Mutating an antibody Fv against a nitroreductase domain

The target is a nitroreductase domain-containing protein from Mycoplasmatota.

Target sequence: MSVASTIKSRVSTAKFTSQWVNPEKIIDLLDVAVYAPNHKMRQPWRFVILEGAGKDKFVTNYLAQVKESEREEHKKLVMKVMMAPTVVAFIMKKNPVYADEIEDIQACAALIQNFLLLLEDEKMGSFWKTPKYIETEKFKDVLGIRYDELVLGLVMVGYPQVKVEPKLRESAKLLTTIYE

Starting Fv, with heavy (HC) and light (LC) chains each numbered sequentially: VH: EVQLQESGPSLVKPSQTLSLTCSVTGDSYTGARWSWIRKFPGNKLEYMGYISNKGKTYYHPSLKSRISITRDTSKNQHYLQLSSVTTEDTATYYCANDYFDYWGEGTLVTVSA VL: DIVLTQSPATLSVTPGDSVSLSCRASQSVGYLLHWYQQKSHESPRLLIKYEDYLESGIPSRFSGSGSGTDFTLSINSVETEDFGMYFCQQRGDEVPTFGGGTKLEIK

Modelled complex:
Amino acid sequence: MSVASTIKSRVSTAKFTSQWVNPEKIIDLLDVAVYAPNHKMRQPWRFVILEGAGKDKFVTNYLAQVKESEREEHKKLVMKVMMAPTVVAFIMKKNPVYADEIEDIQACAALIQNFLLLLEDEKMGSFWKTPKYIETEKFKDVLGIRYDELVLGLVMVGYPQVKVEPKLRESAKLLTTIYE
Amino acid sequence: EVQLQESGPSLVKPSQTLSLTCSVTGDSYTGARWSWIRKFPGNKLEYMGYISNKGKTYYHPSLKSRISITRDTSKNQHYLQLSSVTTEDTATYYCANDYFDYWGEGTLVTVSA
Amino acid sequence: DIVLTQSPATLSVTPGDSVSLSCRASQSVGYLLHWYQQKSHESPRLLIKYEDYLESGIPSRFSGSGSGTDFTLSINSVETEDFGMYFCQQRGDEVPTFGGGTKLEIK
Repeated sequence: MSVASTIKSRVSTAKFTSQWVNPEKIIDLLDVAVYAPNHKMRQPWRFVILEGAGKDKFVTNYLAQVKESEREEHKKLVMKVMMAPTVVAFIMKKNPVYADEIEDIQACAALIQNFLLLLEDEKMGSFWKTPKYIETEKFKDVLGIRYDELVLGLVMVGYPQVKVEPKLRESAKLLTTIYE
Repeated sequence: EVQLQESGPSLVKPSQTLSLTCSVTGDSYTGARWSWIRKFPGNKLEYMGYISNKGKTYYHPSLKSRISITRDTSKNQHYLQLSSVTTEDTATYYCANDYFDYWGEGTLVTVSA
Repeated sequence: DIVLTQSPATLSVTPGDSVSLSCRASQSVGYLLHWYQQKSHESPRLLIKYEDYLESGIPSRFSGSGSGTDFTLSINSVETEDFGMYFCQQRGDEVPTFGGGTKLEIK
């Protein structure tokens, strides 16, 4: 598949089959995705793969941290993501210098987009989610996130249950100013 | 999509070894775990054990001395062996994937003299 | 092993009735409780996963509720195709276990 056709065909997938996703395959794709540009080669990223019984245990542990009266609501929010066969958490090291941290966030976003395209090329589906609960101390503690790290997002990974057609985008011609 | 099919003898004599094959067709054999389950007369289900995609096995403690689960990834098959069978091992045997949303059709194995 | 106790063992109903099937676990399984239907001469079919999530293709007359140790499968307006065995399964431990089943039969 060409780069252009892969970019155009990639959509967010919310519904997956139960087909198993091999974590070694995910790691192989991440080994390619890390070729995203990053300032001063800081490579400020790391990954956590949640799948199978480990993912179920993670969710159970997180919900145990939530007030009993709120657990059903939080289960619904978390399971929207965790229903996927595999979830990859993208973690970034914080930087006390504001400009450097912005560059690192941009680098990690470029890495995540590389990963989404690689999944599309493998005929897999993905959905990059940034739910508010990933910012909470409860979620970070259960995931093993250090005080000097952020969770940039969760990517749902699996094989699509239904085909979704990409939506048209406004032409870049209408959004471009040329100074000549 | 994924299809599972059990095969093997329908009649086994006491003290012999019951041997069954689960064949997986469709997408991929590379599931994380592949399980064996049996259903006794009287409709009771018993989880027997699994084999993982890396060859790691788990066996139910009540069967641990008699059960072996193995696989051949080149054939997309995994195998159940249950030794020293008695009439109490008469059951319908199923294989299933790790989410238990795909099951084989089941095969009745009768243990009798 | 976590023991799952299903009740009643047999439930006789007329098509159109609404029914509830009970599953009780010997210890908490959180939300990791699943429901299966098995008709005569067929393999088990997943109906409900993770307590209350309906499997794709399963009619909306089926629903699940409960948590921890007490779980219920509900069928609103039973249809003739619904008669058969119903099993609960837990996967809250490394060892999955099944309940003894409830037979839903025509009155």

Nothing here is measured: all structures and effects on binding are a model's predictions.

1. Q: Does HC p.Arg33Pro, in CDR-H1, weaken the interaction with the target? A: No, the interaction is predicted to tighten. HC Arg33 has no steady target contact, whereas proline rests against target Trp20. HC Ser28 also gains a hydrogen bond to target Gln19, and HC Tyr29 meets the tryptophan. Proline's rigid, nonpolar ring plausibly suits the indole and steadies the loop. The mutation is kept.

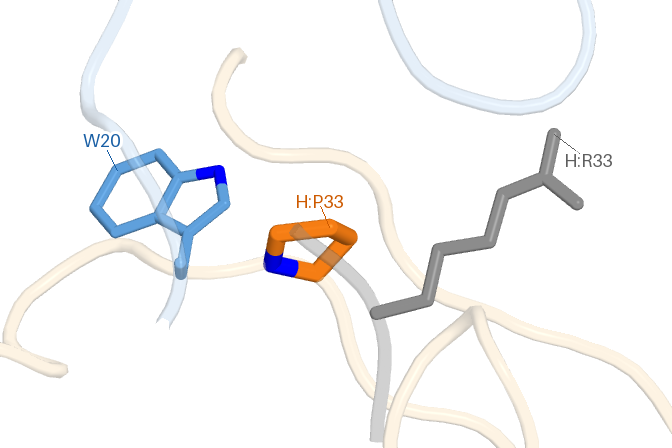
HC p.Arg33Pro beside target Trp20, with the old side chain gray, the new one orange and target residues blue. Here and below, any dashes link polar atoms that lie close in one sampled model; only those that persist from model to model count as bonds in the text.

2. Q: In your opinion, does LC p.Tyr50Leu, in CDR-L2, push affinity up or down? A: Far down, the model predicts. LC Tyr50 hydrogen-bonds to target Asp56, makes a backbone hydrogen bond with target Lys75, and lies against target Met79 and Met83. The leucine variant cannot be placed reliably. Leucine is hydrophobic but lacks both the flat ring and the hydroxyl, which may explain the loss.

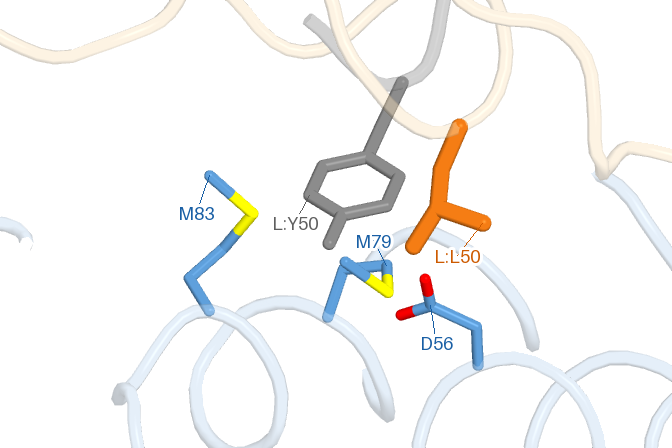
LC p.Tyr50Leu with target Asp56, Met79 and Met83.

3. Q: What affinity change is expected for HC p.Asp101Glu with LC p.Leu32Phe? A: A large decrease. Beforehand, HC Asp101 in CDR-H3 hydrogen-bonds to target Ser18, and LC Leu32 in CDR-L1 touches target Asp56. Afterwards, no dependable binding mode emerges. Both side chains grow, so crowding is possible, but this variant cannot separate their effects.

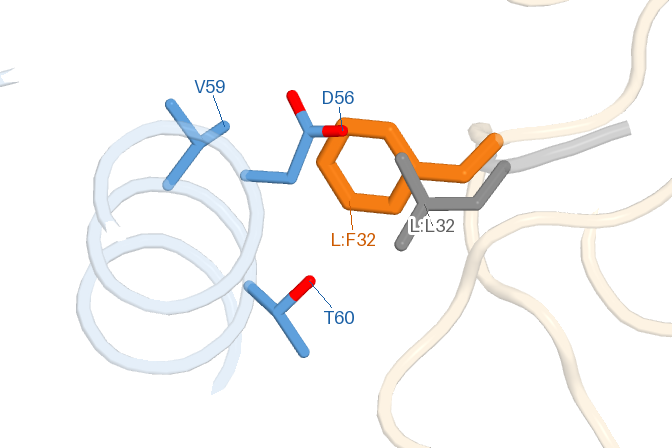
LC p.Leu32Phe near target Asp56, Val59 and Thr60.

4. Q: Does HC p.Ser28Leu, in CDR-H1, weaken the interaction? A: Yes, it is predicted to weaken it greatly. HC Ser28 hydrogen-bonds to target Gln19, a bond that leucine's side chain cannot make, and the variant's placement becomes uncertain. A bulky hydrophobic group may also fit poorly at this polar spot.

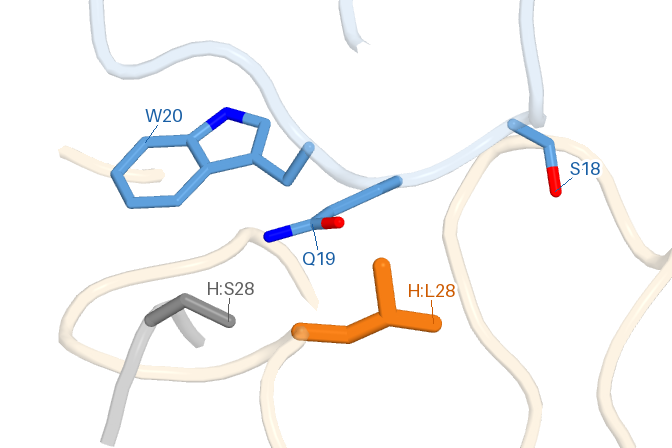
HC p.Ser28Leu, overlaid on the earlier design's pose, near target Ser18, Gln19 and Trp20.

5. Q: Would you say HC p.Gly31Asp with HC p.Asn53Tyr pushes affinity up or down? A: Up, by prediction. In CDR-H1, HC Gly31 only grazes target Trp20, while aspartate lies against it and hydrogen-bonds to target Asn22. In CDR-H2, tyrosine keeps the asparagine's contact with Trp20 and reaches target Pro23 too. Fuller coverage of these rings probably helps, though neither mutation can claim the credit alone. HC Ser28 loses its bond to target Gln19, so that bond appears dispensable. Both mutations are kept.

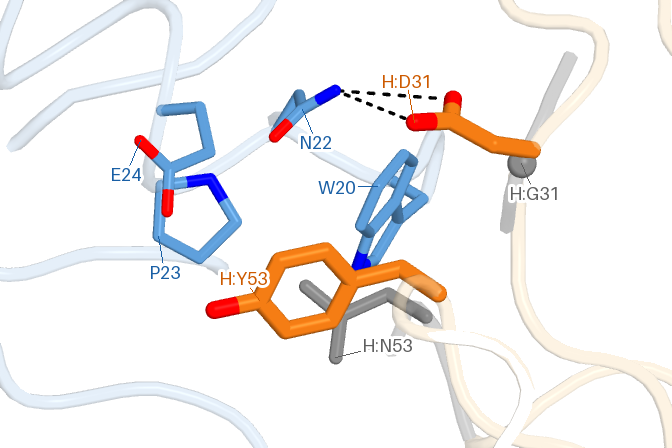
HC p.Gly31Asp and HC p.Asn53Tyr with target Trp20, Asn22, Pro23 and Glu24.

6. Q: What is the expected affinity change for LC p.Tyr50Arg? A: A steep decrease. Arginine forms a salt bridge with target Asp56 and still touches target Met79. However, it gives up the tyrosine's contact with target Met83 and backbone bond with target Lys75, and brings positive charge close to target Lys55. A salt bridge seems a poor substitute for the ring's fit.

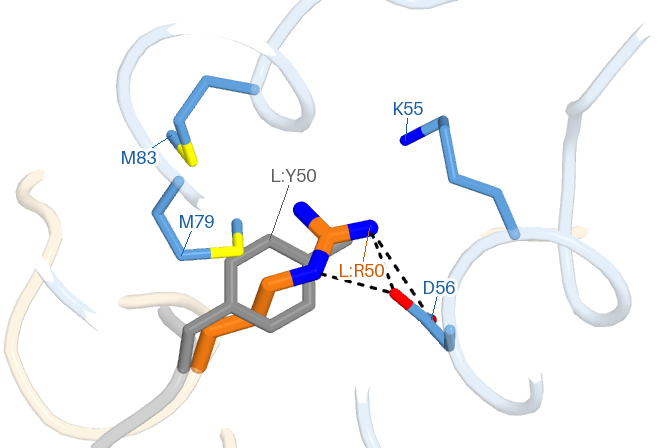
LC p.Tyr50Arg among target Lys55, Asp56, Met79 and Met83.

7. Q: Does HC p.Tyr53Ser with LC p.Tyr50Lys weaken the interaction? A: Yes, severely, according to the model. One ring is removed from target Trp20 and Pro23, the other from target Asp56, Met79 and Met83, and no convincing complex remains. Earlier replacements of LC Tyr50 suggest that the lysine could suffice to explain this, so the serine's effect is unknown.

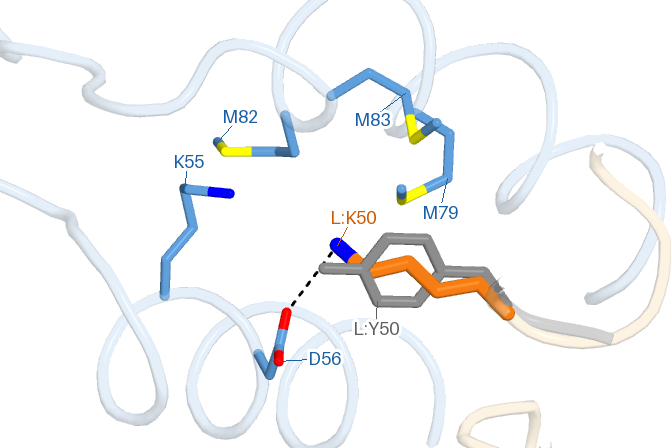
LC p.Tyr50Lys near target Lys55, Asp56, Met79 and Met83.

8. Q: What is your view: does HC p.Tyr53Met push affinity up or down? A: Sharply down, in the prediction. Without the tyrosine against target Trp20 and Pro23, the model finds no trustworthy arrangement. A flexible methionine may match those rings less well. Yet asparagine serves here in earlier designs, so an aromatic ring is not an absolute requirement.

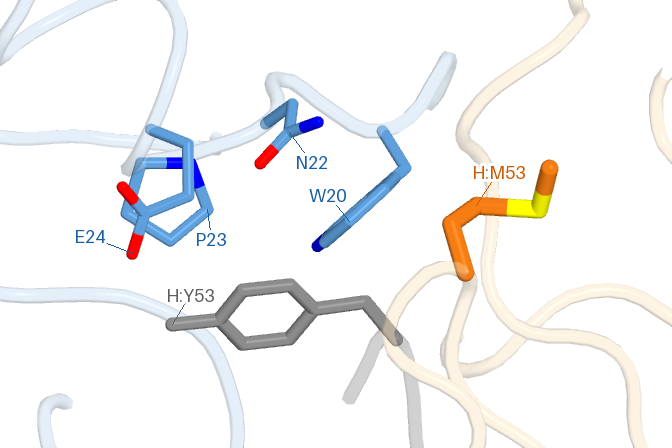
HC p.Tyr53Met near target Trp20, Asn22, Pro23 and Glu24.

9. Q: What affinity change is expected for LC p.Tyr50Phe with LC p.Tyr53His? A: A decrease. Both new CDR-L2 rings still meet target Met79 and Met83, and LC Phe50 keeps the backbone bond with target Lys75. But phenylalanine loses the contact and hydrogen bond with target Asp56, histidine no longer reaches Lys75, and LC Tyr31 slips off target Val59 and Met79. Retaining the rings may preserve the pose, while the cost cannot be assigned to either mutation.

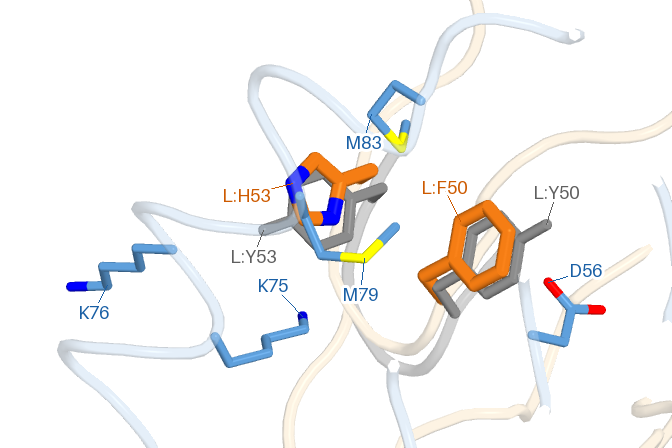
LC p.Tyr50Phe and LC p.Tyr53His with target Asp56, Lys75, Met79 and Met83.

10. Q: Does HC p.Tyr29Asn with HC p.Tyr102Leu weaken the interaction? A: No, the modelled interaction tightens. Like the tyrosine, HC Asn29 touches target Trp20 and hydrogen-bonds to target Tyr159. It drops a contact with target Asn22 but adds a hydrogen bond to the Trp20 backbone. HC Asp27 gains a bond to target Gln19, while HC Asp31 loses its bond to Asn22. In CDR-H3, HC residue 102 only brushes target Ser18 either way. The compact amide is the more visible explanation, though it is not tested alone. Both mutations are kept.

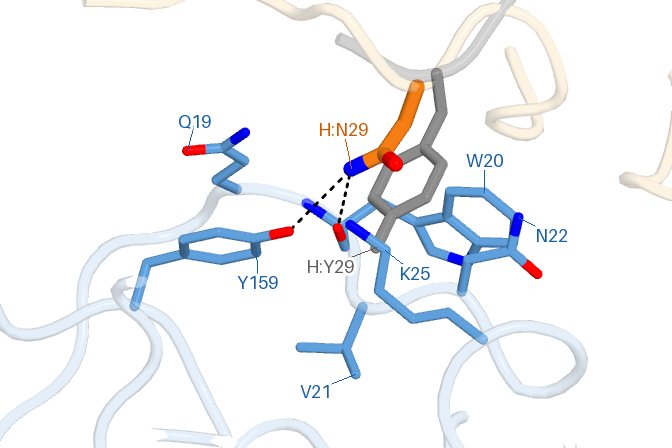
HC p.Tyr29Asn with target Gln19, Trp20, Asn22 and Tyr159.

11. Q: Do you think HC p.Ala32Ser with LC p.Gly30Glu pushes affinity up or down? A: Down, the model says. In CDR-H1, serine touches target Trp20 just as alanine does. In CDR-L1, glutamate reaches target Thr60, where glycine has no steady contact. The contacts do not explain the decline, though a hydroxyl beside the indole or the loss of glycine's flexibility could contribute.

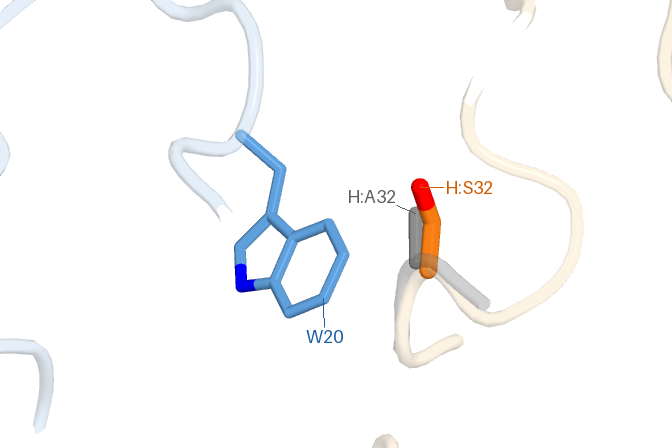
HC p.Ala32Ser beside target Trp20.

12. Q: What is the expected affinity change for LC p.Gly30Glu with LC p.Asp93Thr? A: A decrease. Unlike glycine, the glutamate touches and hydrogen-bonds to target Thr60, which LC Tyr31 now also meets. LC residue 93, in CDR-L3, has no steady target contact before or after. Added contacts thus need not mean improvement. Glutamate is shared with the previous variant, making it a suspect without proving it responsible.

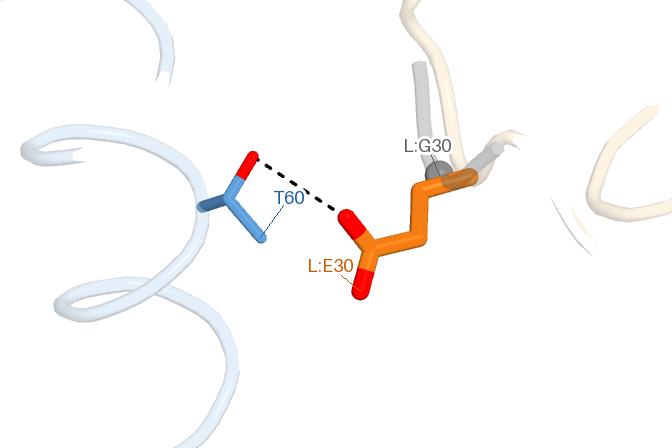
LC p.Gly30Glu beside target Thr60.

13. Q: Does HC p.Asn97Lys, at the base of CDR-H3, weaken the interaction? A: Yes, the predicted weakening is large. The asparagine skims target Ser18, and the lysine skims target Gln19. Around them, Ser18 gains contact with HC Asp101 and hydrogen bonds with LC Lys49 and LC Glu55. Meanwhile, the bonds from HC Asp27 to Gln19 and from HC Asn29 to target Tyr159 disappear. The long, charged side chain seems to shift this target loop unfavorably.

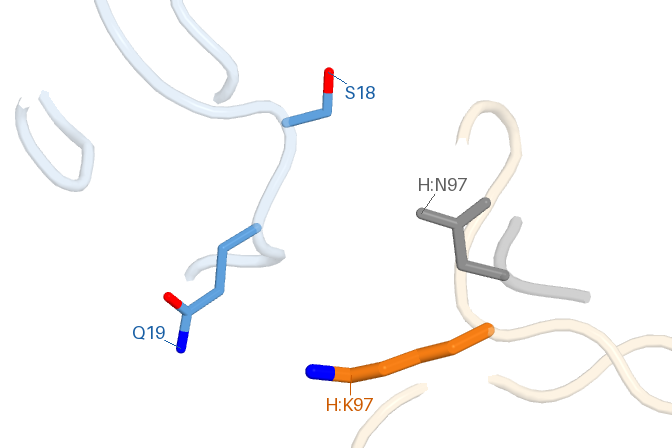
HC p.Asn97Lys with target Ser18 and Gln19.

14. Q: In your judgment, does HC p.Asp101Glu alone push affinity up or down? A: Neither direction, it seems from the prediction. In the best design so far, the aspartate hardly reaches target Ser18. Glutamate makes fuller contact with the same charge but no clear benefit, and is not kept. This points toward LC p.Leu32Phe as the trouble in variant 3, although the background has since changed.

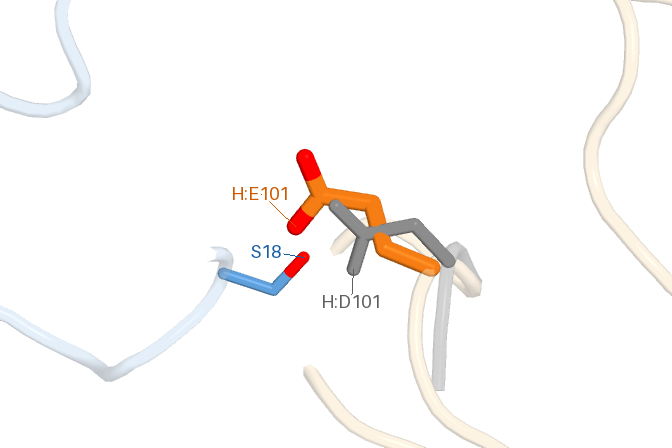
HC p.Asp101Glu beside target Ser18.

15. Q: What affinity change is expected for HC p.Tyr99Lys with LC p.Leu32His? A: A decrease. HC Tyr99, in CDR-H3, lies against target Gly52 and Asp56, hydrogen-bonding to Asp56 and to the backbone of target Gly52 and Ala53. Lysine holds none of these contacts, despite the nearby acid. LC His32 keeps leucine's contact with Asp56 and adds a hydrogen bond to target Thr60. Losing the tyrosine's network is the likelier cause.

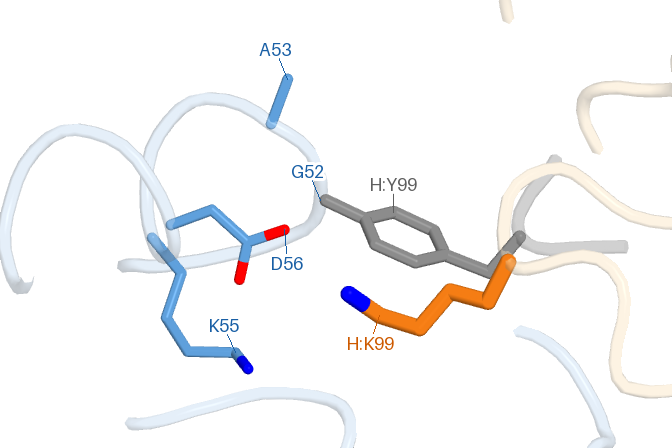
HC p.Tyr99Lys near target Gly52, Ala53, Lys55 and Asp56.

16. Q: Does HC p.Ala32Gly with LC p.Tyr31Arg weaken the interaction? A: Yes, it is expected to weaken it greatly. HC Ala32 touches target Trp20, and LC Tyr31 in CDR-L1 spans target Val59, Leu63, Lys75 and Met79. The variant has no reliable pose. Glycine removes a methyl group from beside the indole, while arginine brings charge to a largely hydrophobic patch next to a lysine. Either could be costly.

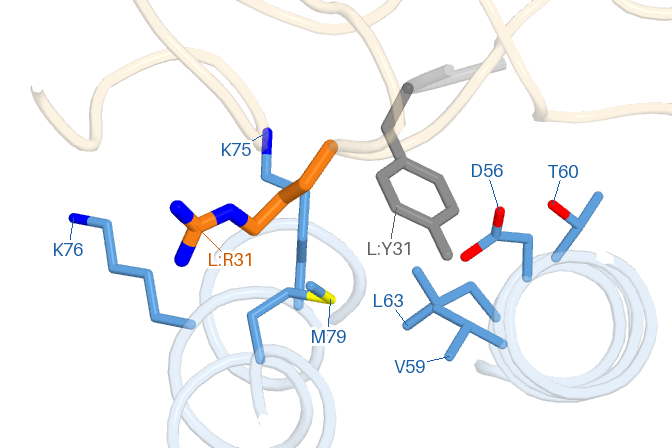
LC p.Tyr31Arg near target Val59, Leu63, Lys75 and Met79.

17. Q: What is your opinion: does HC p.Ala32Ser with LC p.Glu51Ala push affinity up or down? A: Down, as modelled. Serine again keeps the contact with target Trp20. In CDR-L2, LC Glu51 forms a salt bridge with target Lys75, though it sits near the like-charged target Glu72. Alanine removes both interactions and scarcely meets Lys75. LC Tyr31 trades target Val59 and Met79 for a hydrogen bond to Glu72. The lost bridge and hydrophobic contacts may matter, but so may the serine.

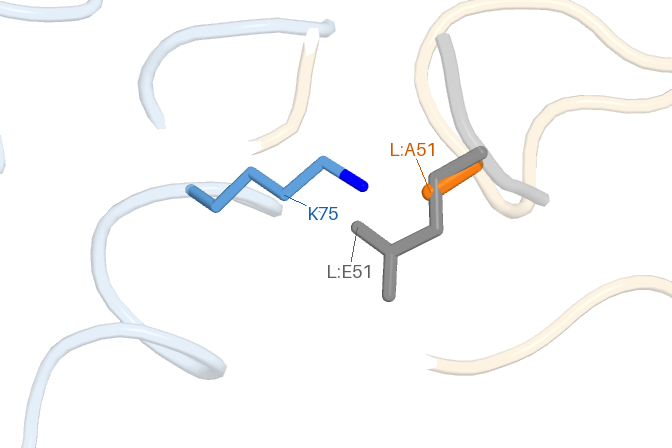
LC p.Glu51Ala beside target Lys75.

The best design overall is variant 10, which carries HC p.Tyr29Asn, p.Gly31Asp, p.Arg33Pro, p.Asn53Tyr and p.Tyr102Leu with an unchanged LC. It is predicted to bind far better than the starting Fv, and its interface is modelled with confidence.

Final sequence: VH: EVQLQESGPSLVKPSQTLSLTCSVTGDSNTDAPWSWIRKFPGNKLEYMGYISYKGKTYYHPSLKSRISITRDTSKNQHYLQLSSVTTEDTATYYCANDYFDLWGEGTLVTVSA VL: DIVLTQSPATLSVTPGDSVSLSCRASQSVGYLLHWYQQKSHESPRLLIKYEDYLESGIPSRFSGSGSGTDFTLSINSVETEDFGMYFCQQRGDEVPTFGGGTKLEIK

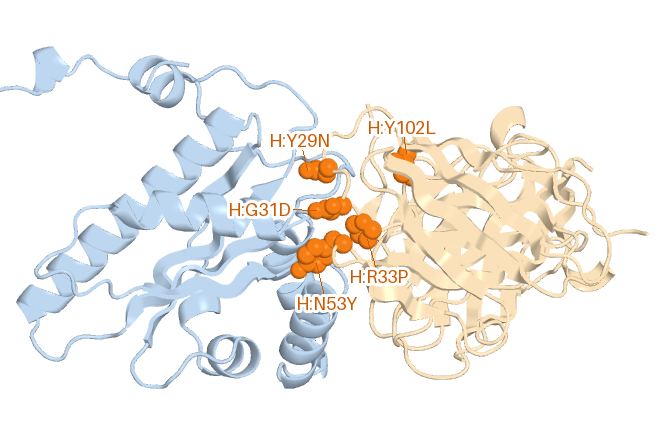
The final complex, with the target pale blue, the binder pale orange and side chains that differ from the start as orange spheres.

What does this target want from a binder? Around target Trp20, the predictions favor a close wrap of compact side chains, HC Asn29, Asp31, Ala32 and Pro33, with HC Tyr53 extending to target Pro23. Short polar groups at HC Asp27 and Asn29 supply hydrogen bonds to target Gln19, Tyr159 and the Trp20 backbone.

On the target's helices, the predictions favor tyrosines. LC Tyr31, Tyr50 and Tyr53 cover the patch formed by target Val59, Leu63, Met79 and Met83, while LC Tyr50 and HC Tyr99 hydrogen-bond to target Asp56. The acidic LC Glu51 and Asp52 pair with target Lys75.

The predictions argue against replacing these tyrosines, above all LC Tyr50, even with a positive charge that could pair with target Asp56. They also disfavor leucine at HC 28, methionine at HC 53 and lysine at HC 97. Changes at HC Ala32, LC Gly30, LC Leu32 and LC Glu51 deserve caution, though the evidence comes only from paired mutations.